The target is a secreted protein, or possibly one domain of it. The site consists mostly of loops, with a few helical positions, and mixes hydrophobic and charged side chains.

Target sequence: MRVSREPLIFLDVDGPLIPFRERPGAPPGPPAPDPSGHPLIHRLDPEDGRRLLALDARLVWATTWMDTANELVAPRLGLPDLPVVPFPDDDGDDRIRGGGLHWKTMTLTRSAGGRPFVWLDDEITGADRRWVDGHHPGRALLHRVDPFTGLTDADLTLVGHWLSQVAADPPR

Starting minibinder, 67 residues: MLSKEEIKKELELFVESFKFMIKKNPKNPPAYYYQLEKRVRKFLEDNGVDFSDDGKELFFEYLKKFR

A model of the two together, with the target as the first chain:
């Protein structure tokens, strides 16, 4: 049995790590300029990075930020450079159909390569869960994060529990 | 639930963050436009704003500033 079949966690940025509104306790008024020039990056919470690193899984960027996540997001979260899922360039392909399959879903499943994986994203639907269940031979947790709060302790507790179950009963 | 003014301010920030990302990584302009539209729609709906009329007009007004 190969030791390198660690579970993966695919991380989105916009929503889970940069929520869609100011975090509670943020100062009123316009945010102070960030040296990056990004208008929302101040919403990152370093505790998210610490809590993600505490999980027993390999973190992977699954975000339209691509390599920029390592340049700008990872340092602010105290994360090392992470592998980046290489999403293909699409020039207007509409992946939202009546069935609602997310445009990341097939690429993430392929990138997992049969390994157990978690996907943290604000746009996951039941269609994504059904498709992955039918096409991924391993264990998967597709966990929707509320984009107005971002990642919470409850989200990470659920992920940690799932990872413990996978470790106790690994796929063959 | 956010007020209309708070919603407008957040939409402006979404558009500005999207503009930043296009400059930083120009390889995926269509994917970024699609993602912006989808996130704006979800944001408006979650805050009780119908995307069909007022929300759609506001969204396209801001989008035109980047084309």
């Amino acid at each position: 049995m190969r030791v390198s079949r660690e579970p993966l966690i695919f991380l989105d940025v916009d929503g889970p790590l940069i929520p869609f509104r100011e975090r509670p306790g943020a100062p009123p008024g316009p945010p102070a300029p960030d040296p990056s020039g990004h208008p929302l990056i101040h919403r990152l919470d370093p505790e998210d990075g610490r809590r993600l690193l505490a999980l027993d899984a390999r973190l992977v960027w699954a975000t339209t930020w691509m390599d920029t996540a390592n340049e700008l997001v990872a340092p602010r979260l105290g994360l090392p450079d992470l592998p980046v899922v290489p999403f293909p360039d699409d020039d207007g392909d509409d992946r939202i159909r009546g069935g609602g399959l997310h445009w990341k879903t097939m690429t993430l499943t392929r990138s997992a390569g049969g390994r157990p994986f978690v996907w943290l994203d604000d746009e996951i639907t039941g269609a994504d869960r059904r498709w992955v269940d039918g096409h991924h031979p391993g264990r998967a947790l597709l966990h929707r994060v509320d984009p107005f709060t971002g990642l919470t302790d409850a989200d990470l507790t659920l992920v940690g529990h799932w990872l413990s179950q996978v470790a106790a009963d690994p796929p063959r | 639930m956010l007020s209309k003014e708070e919603i407008k301010k957040e939409l402006e920030l979404f558009v500005e963050s999207f503009k930043f990302m296009i400059k930083k990584n120009p390889k995926n302009p269509p994917a970024y436009y699609y993602q912006l539209e989808k996130r704006v729609r979800k944001f408006l709906e979650d805050n009780g704003v119908d995307f069909s009329d007022d929300g759609k007009e506001l969204f396209f007004e801001y989008l035109k500033k980047f084309r």

All structures and outcomes here are computed predictions, and real binding may differ. Each variant is made from, and compared with, the template, meaning the best design so far. Substitutions are always in the binder.

## Variant 1

Problem: Glutamine replaces Glu10, which pairs with target Arg43, and lysine replaces Phe20, which rests against target Ser36, Gly37, His38 and Leu72. Does recognition improve?

Solution: No, predicted recognition worsens greatly. No reliable binding arrangement emerges, perhaps because a salt bridge and an aromatic contact are removed together.

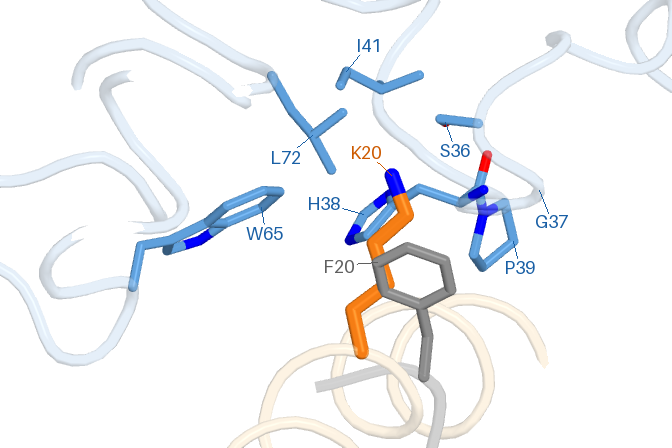
Lysine in place of Phe20, overlaid on the template's pose near target His38 and Leu72 (old side chain gray, new orange, target blue). These views use one predicted model apiece and draw its polar contacts as dashes; the discussion ignores those that don't recur across predictions.

## Variant 2

Problem: Arginine replaces Tyr34, which hydrogen-bonds to target Asp94, and glutamate replaces Asp46, which touches target Phe148. Keep or toss?

Solution: Keep; predicted binding improves greatly, and this becomes the template. Arg34 hydrogen-bonds to the target's Gly92 backbone and touches its Asp93. Glu46 adds a salt bridge to target Arg21, and binder Lys42 gains one to target Asp122. Arginine plausibly suits the acidic loop while glutamate reaches farther, but their contributions cannot be separated.

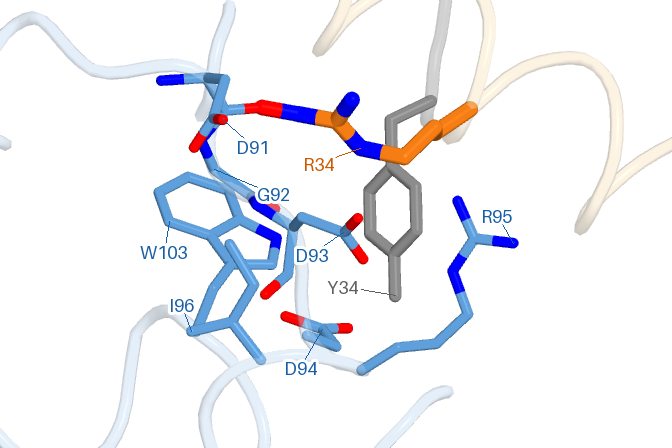
Arginine in place of Tyr34, near target Gly92, Asp93 and Asp94.

## Variant 3

Problem: Glycine replaces Leu13 (on target Leu40), tyrosine replaces Phe20 (on target His38), aspartate replaces Lys38 and methionine replaces Lys42. The lysines pair with target Asp94 and Asp122, respectively. What is the impact on binding?

Solution: Negative, by prediction. Tyr20 adds a hydrogen bond, but Gly13 makes little contact, both salt bridges vanish and Asp38 faces target Glu123. Lost packing and charge repulsion probably both contribute.

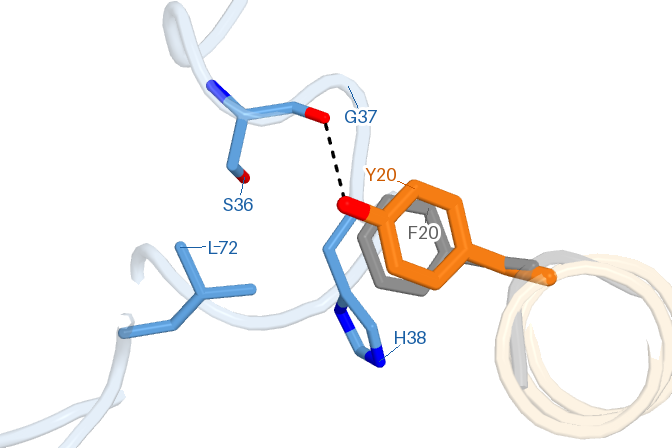
Tyrosine in place of Phe20, near target Ser36 and His38.

## Variant 4

Problem: Arginines replace Lys24 and Lys38, which pair with target Glu71 and Asp94, respectively. Is this candidate stronger or weaker?

Solution: Neither; it is predicted to be about equivalent, so the template stays. Both salt bridges persist, and Arg38 adds another to target Glu123. Either positive side chain seems adequate.

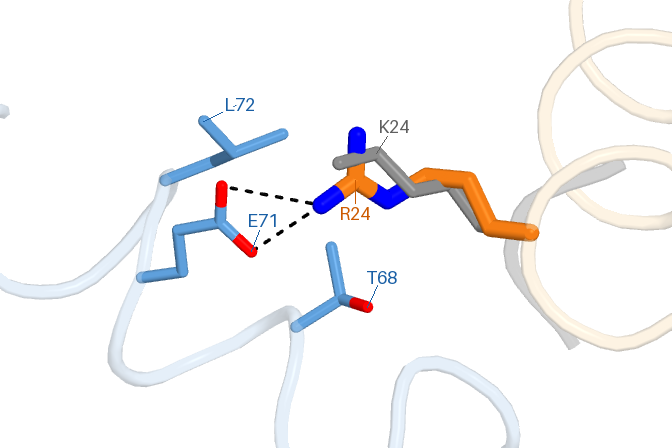
Arginine in place of Lys24, near target Thr68 and Glu71.

## Variant 5

Problem: Aspartate replaces Glu10, the partner of target Arg43, and leucine replaces Phe20, which contacts target Gly37, His38 and Leu72. Is the target better recognized?

Solution: No, modelled recognition is far worse. Aspartate keeps the salt bridge, but leucine retains only target His38, making the missing ring the likelier cause.

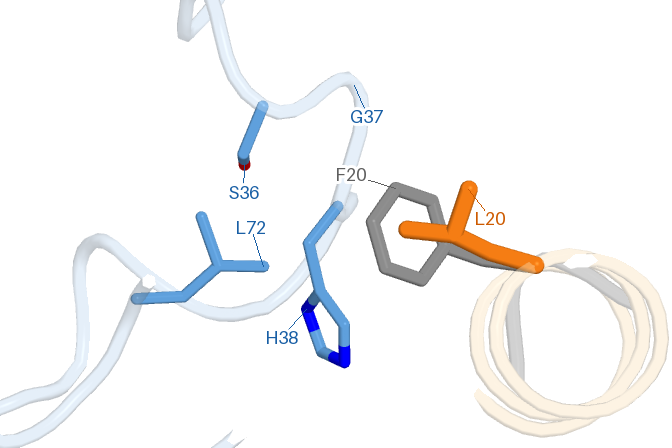
Leucine in place of Phe20, near target His38 and Leu72.

## Variant 6

Problem: Leucine replaces Lys24, paired with target Glu71, and lysine replaces Gln35, hydrogen-bonded to target Thr64. Keep or toss, binding-wise?

Solution: Toss; computed binding worsens sharply. Leu24 only grazes the target, and Lys35 touches target Thr64 without hydrogen bonding. Losing both polar interactions may explain the drop.

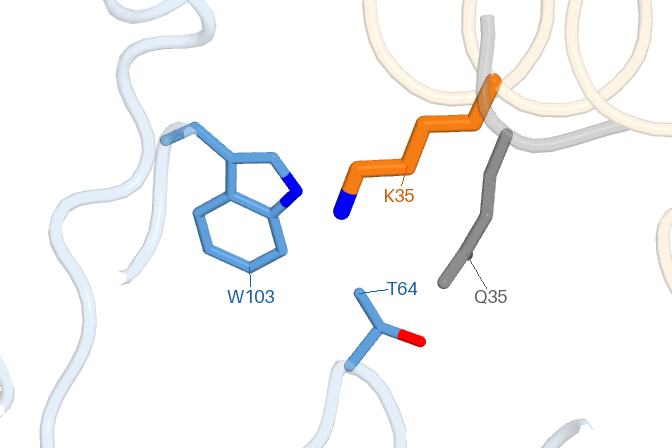
Lysine in place of Gln35, near target Thr64 and Trp103.

## Variant 7

Problem: Binder Glu10 pairs with target Arg43, and binder Leu13 lies against target Leu40. How would you describe the impact of arginine in place of Glu10 and glutamate in place of Leu13?

Solution: Strongly negative, the prediction suggests. Glu13 takes over the salt bridge, but Arg10 probably repels target Arg43, and binder Phe14 loses target Leu40.

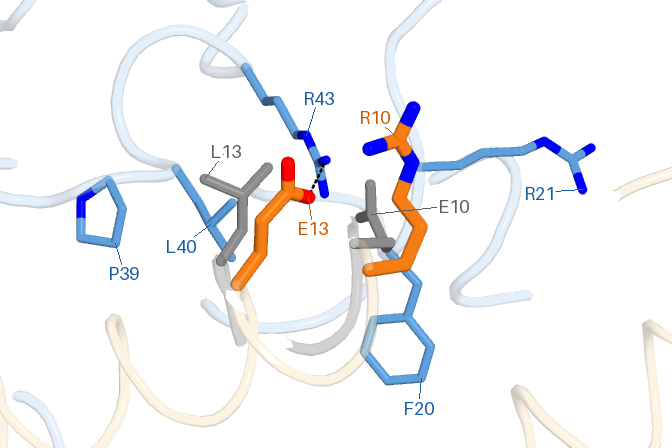
Arginine and glutamate in place of Glu10 and Leu13, near target Leu40 and Arg43.

## Variant 8

Problem: Valine replaces Phe20 (on target Gly37, His38 and Leu72), asparagine replaces Lys27 (grazing target Asp89), phenylalanine replaces Tyr32 (hydrogen-bonded to target Thr64) and serine replaces Glu46 (paired with target Arg21). Stronger or weaker?

Solution: Much weaker, as modelled. Val20 reaches only target His38, Asn27 has no lasting contact, and the hydrogen bond and salt bridge disappear. These losses likely add up.

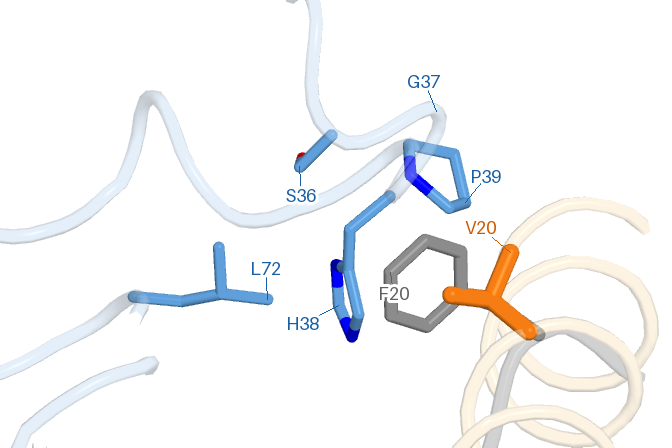
Valine in place of Phe20, near target His38 and Leu72.

## Variant 9

Problem: Tryptophan replaces Phe14 (on target Phe20 and Leu40), tyrosine replaces Asn25 (grazing target Thr64 and Met66), phenylalanine replaces Asn28 (hydrogen-bonded to target Asp90) and leucine replaces Lys42 (paired with target Asp122). Do these confer improved recognition?

Solution: No, predicted recognition worsens. Trp14 adds contact with target Asp14, and Tyr25 hydrogen-bonds to target Trp65 and Thr68. However, positions 28 and 42 lose their polar partners, which may outweigh those gains.

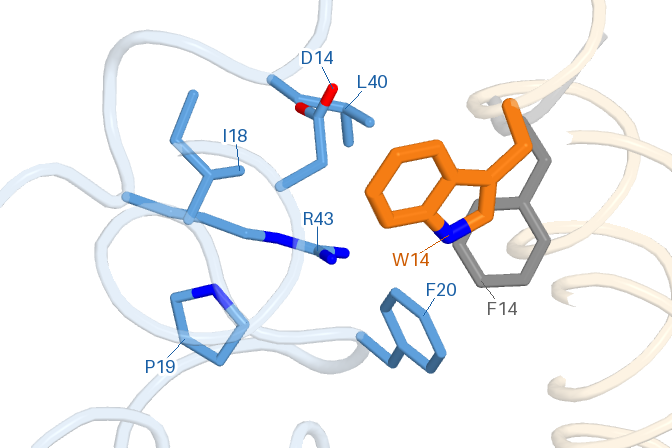
Tryptophan in place of Phe14, near target Asp14, Phe20 and Leu40.

## Variant 10

Problem: Phenylalanine, glutamine and lysine replace Asn28, Tyr32 and Arg34, which hydrogen-bond to the target backbone at Asp90, Thr64 and Gly92, respectively. Phenylalanine also replaces Arg39, paired with target Asp14. Keep or toss?

Solution: Toss; expected binding falls steeply. Lys34 loses its hold, and although the other three touch the target, the polar bonds are gone. Packing alone apparently cannot compensate.

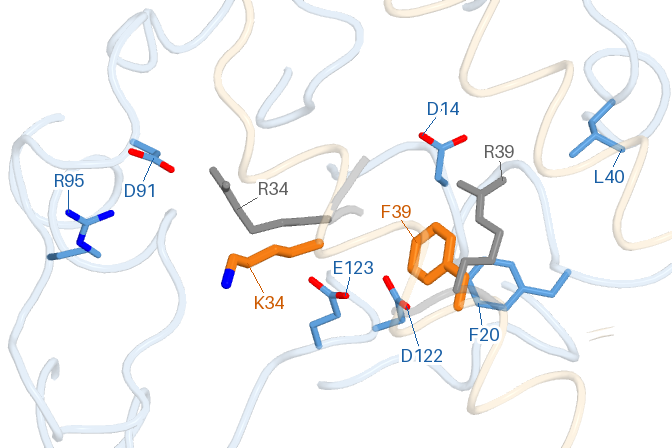
Lysine and phenylalanine in place of Arg34 and Arg39, with target Asp14, Phe20 and Asp91.

## Variant 11

Problem: Aspartate and histidine replace Glu16 and Ser17 (both on target Pro39), leucine replaces Gln35 (hydrogen-bonded to target Thr64) and arginine replaces Lys38 (paired with target Asp94). What is the effect on binding?

Solution: Negligible, by prediction, and the template stays. The binder shifts: His17 hydrogen-bonds to target His38, and Leu35 and Arg38 reach target Trp103, while binder Tyr32 loses target Thr64. Gains and losses seem to cancel.

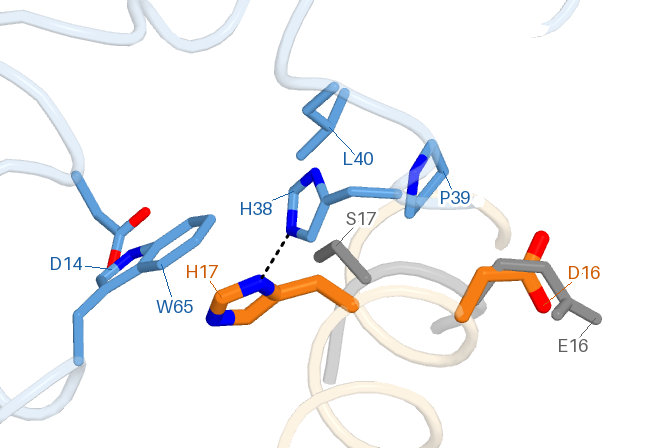
Aspartate and histidine in place of Glu16 and Ser17, near target His38, Pro39 and Trp65.

## Variant 12

Problem: Phenylalanine replaces Leu13 (on target Leu40), aspartate replaces Ala31 (without a regular partner), proline replaces Arg39 (paired with target Asp14) and tyrosine replaces Phe43 (on target Phe148). Is this a stronger or weaker candidate?

Solution: Far weaker, as computed. Both aromatic newcomers touch the target, but Asp31 and Pro39 make no stable contact. Proline removes the salt bridge and, lacking a backbone amide hydrogen, may distort the second helix.

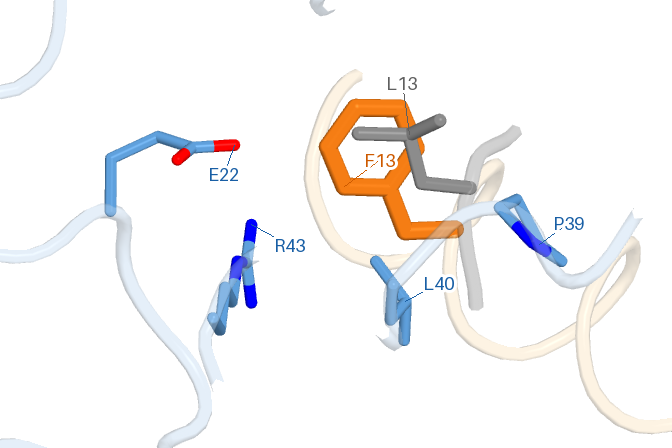
Phenylalanine in place of Leu13, near target Pro39 and Leu40.

## Variant 13

Problem: Tyrosine replaces Phe20, on target Gly37, His38 and Leu72, and valine replaces Tyr32, hydrogen-bonded to target Thr64. Does recognition improve?

Solution: No, it is predicted to worsen. Tyr20 keeps the ring's contacts and bonds to the target's Ser36 backbone, whereas Val32 disengages. That points toward losing Tyr32, though Tyr20 may also carry a cost.

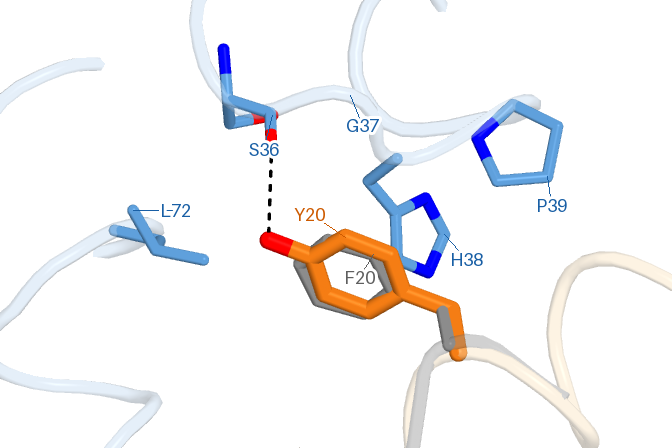
Tyrosine in place of Phe20, near target Ser36 and Leu72.

## Variant 14

Problem: Lysine replaces Glu10, paired with target Arg43, and glutamate replaces Leu13, against target Leu40. Keep or toss?

Solution: Toss; modelled binding is much worse. As in variant 7, Glu13 pairs with target Arg43, but position 10 brings a like charge close. A carboxylate probably also suits hydrophobic target Leu40 poorly.

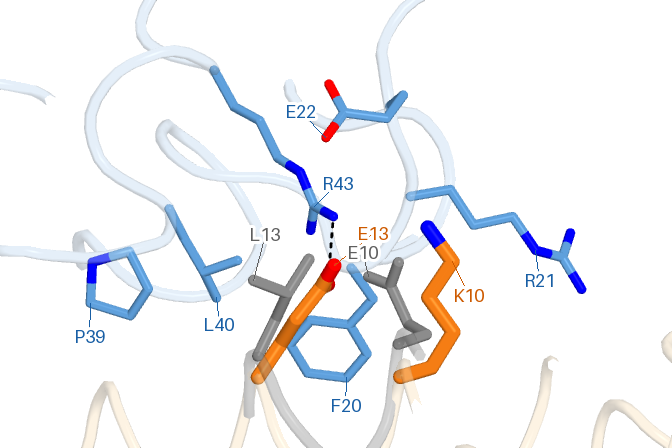
Lysine and glutamate in place of Glu10 and Leu13, near target Leu40 and Arg43.

## Variant 15

Problem: Glutamine replaces Lys27, which grazes target Asp89. Threonine, isoleucine and glutamine replace Ala31, Val40 and Lys65, none of which consistently touches the target. What is the impact?

Solution: Positive, by prediction, and all four enter the template. Gln27 still grazes target Asp89, Thr31 brushes target Thr64, Asp90 and Trp103, and the others remain unengaged. These contacts do not explain the gain.

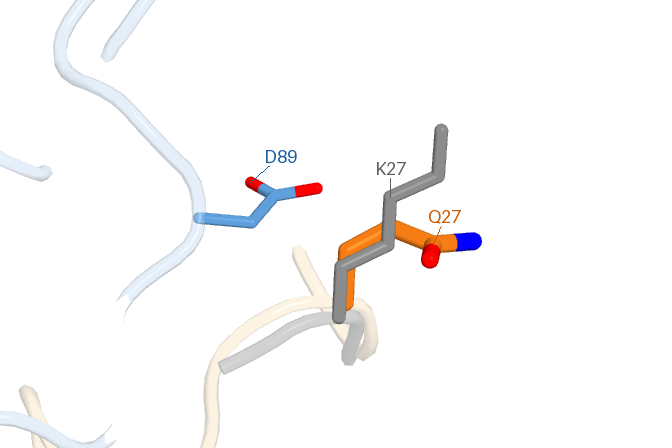
Glutamine in place of Lys27, near target Asp89.

## Variant 16

Problem: Serine replaces Met21 (on target Trp65) and tryptophan replaces Lys24 (paired with target Glu71). Histidine and threonine replace Arg34 and Gln35, hydrogen-bonded to target Gly92 and Thr64. Stronger or weaker?

Solution: Much weaker, the prediction indicates. The binder cannot be placed reliably, possibly because contacts on two helices are disturbed at once.

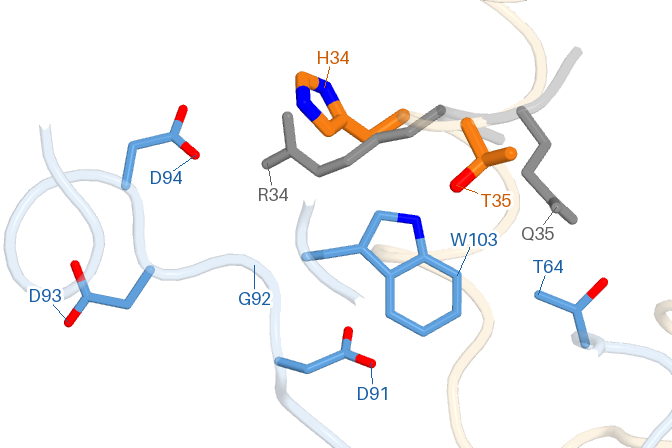
Histidine and threonine in place of Arg34 and Gln35, with target Thr64 and Gly92.

## Variant 17

Problem: Glutamine replaces Phe14 (on target Phe20 and Leu40), glutamate replaces Gln27 (grazing target Asp89), alanine replaces Phe43 (grazing target Phe20 and Phe148) and lysine replaces Glu46 (paired with target Arg21). Is recognition improved?

Solution: No, computed recognition worsens greatly. The binder shifts, Gln14 makes only faint contact, and Lys46 sits near target Arg144 with no salt bridge. Lost hydrophobic packing and repulsion are plausible causes.

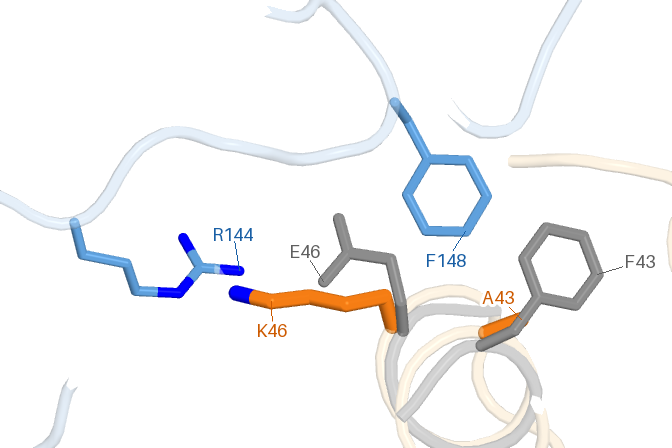
Alanine and lysine in place of Phe43 and Glu46, near target Arg144 and Phe148, with the template overlaid on the new pose.

## The resulting design

The best design overall is variant 15, predicted to bind far better than the start. It carries Arg34 and Glu46 from variant 2, plus Gln27, Thr31, Ile40 and Gln65.

Final sequence: MLSKEEIKKELELFVESFKFMIKKNPQNPPTYYRQLEKRIRKFLEENGVDFSDDGKELFFEYLKQFR

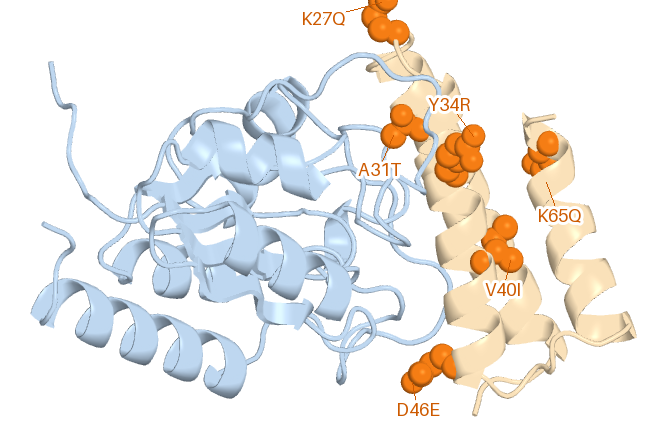
The final complex, with the target pale blue, the binder pale orange and substituted side chains as orange spheres.

Because substitutions always come in groups, preferences at single positions are inferences. On the binder's first helix, the predictions favor hydrophobic Leu13 and Phe14 against target Leu40, and phenylalanine at 20 against target His38 and Leu72. Flanking these are an acid at 10 for target Arg43 and lysine or arginine at 24 for target Glu71.

On the second helix, they favor Tyr32 and Arg34 for hydrogen bonds to the target backbone, positive side chains at 38, 39 and 42 for the target's acids, and glutamate at 46 for target Arg21. They disfavor reversing these charges, shrinking the rings at 14, 20 or 32, putting an acid at 13, and placing proline within the helix.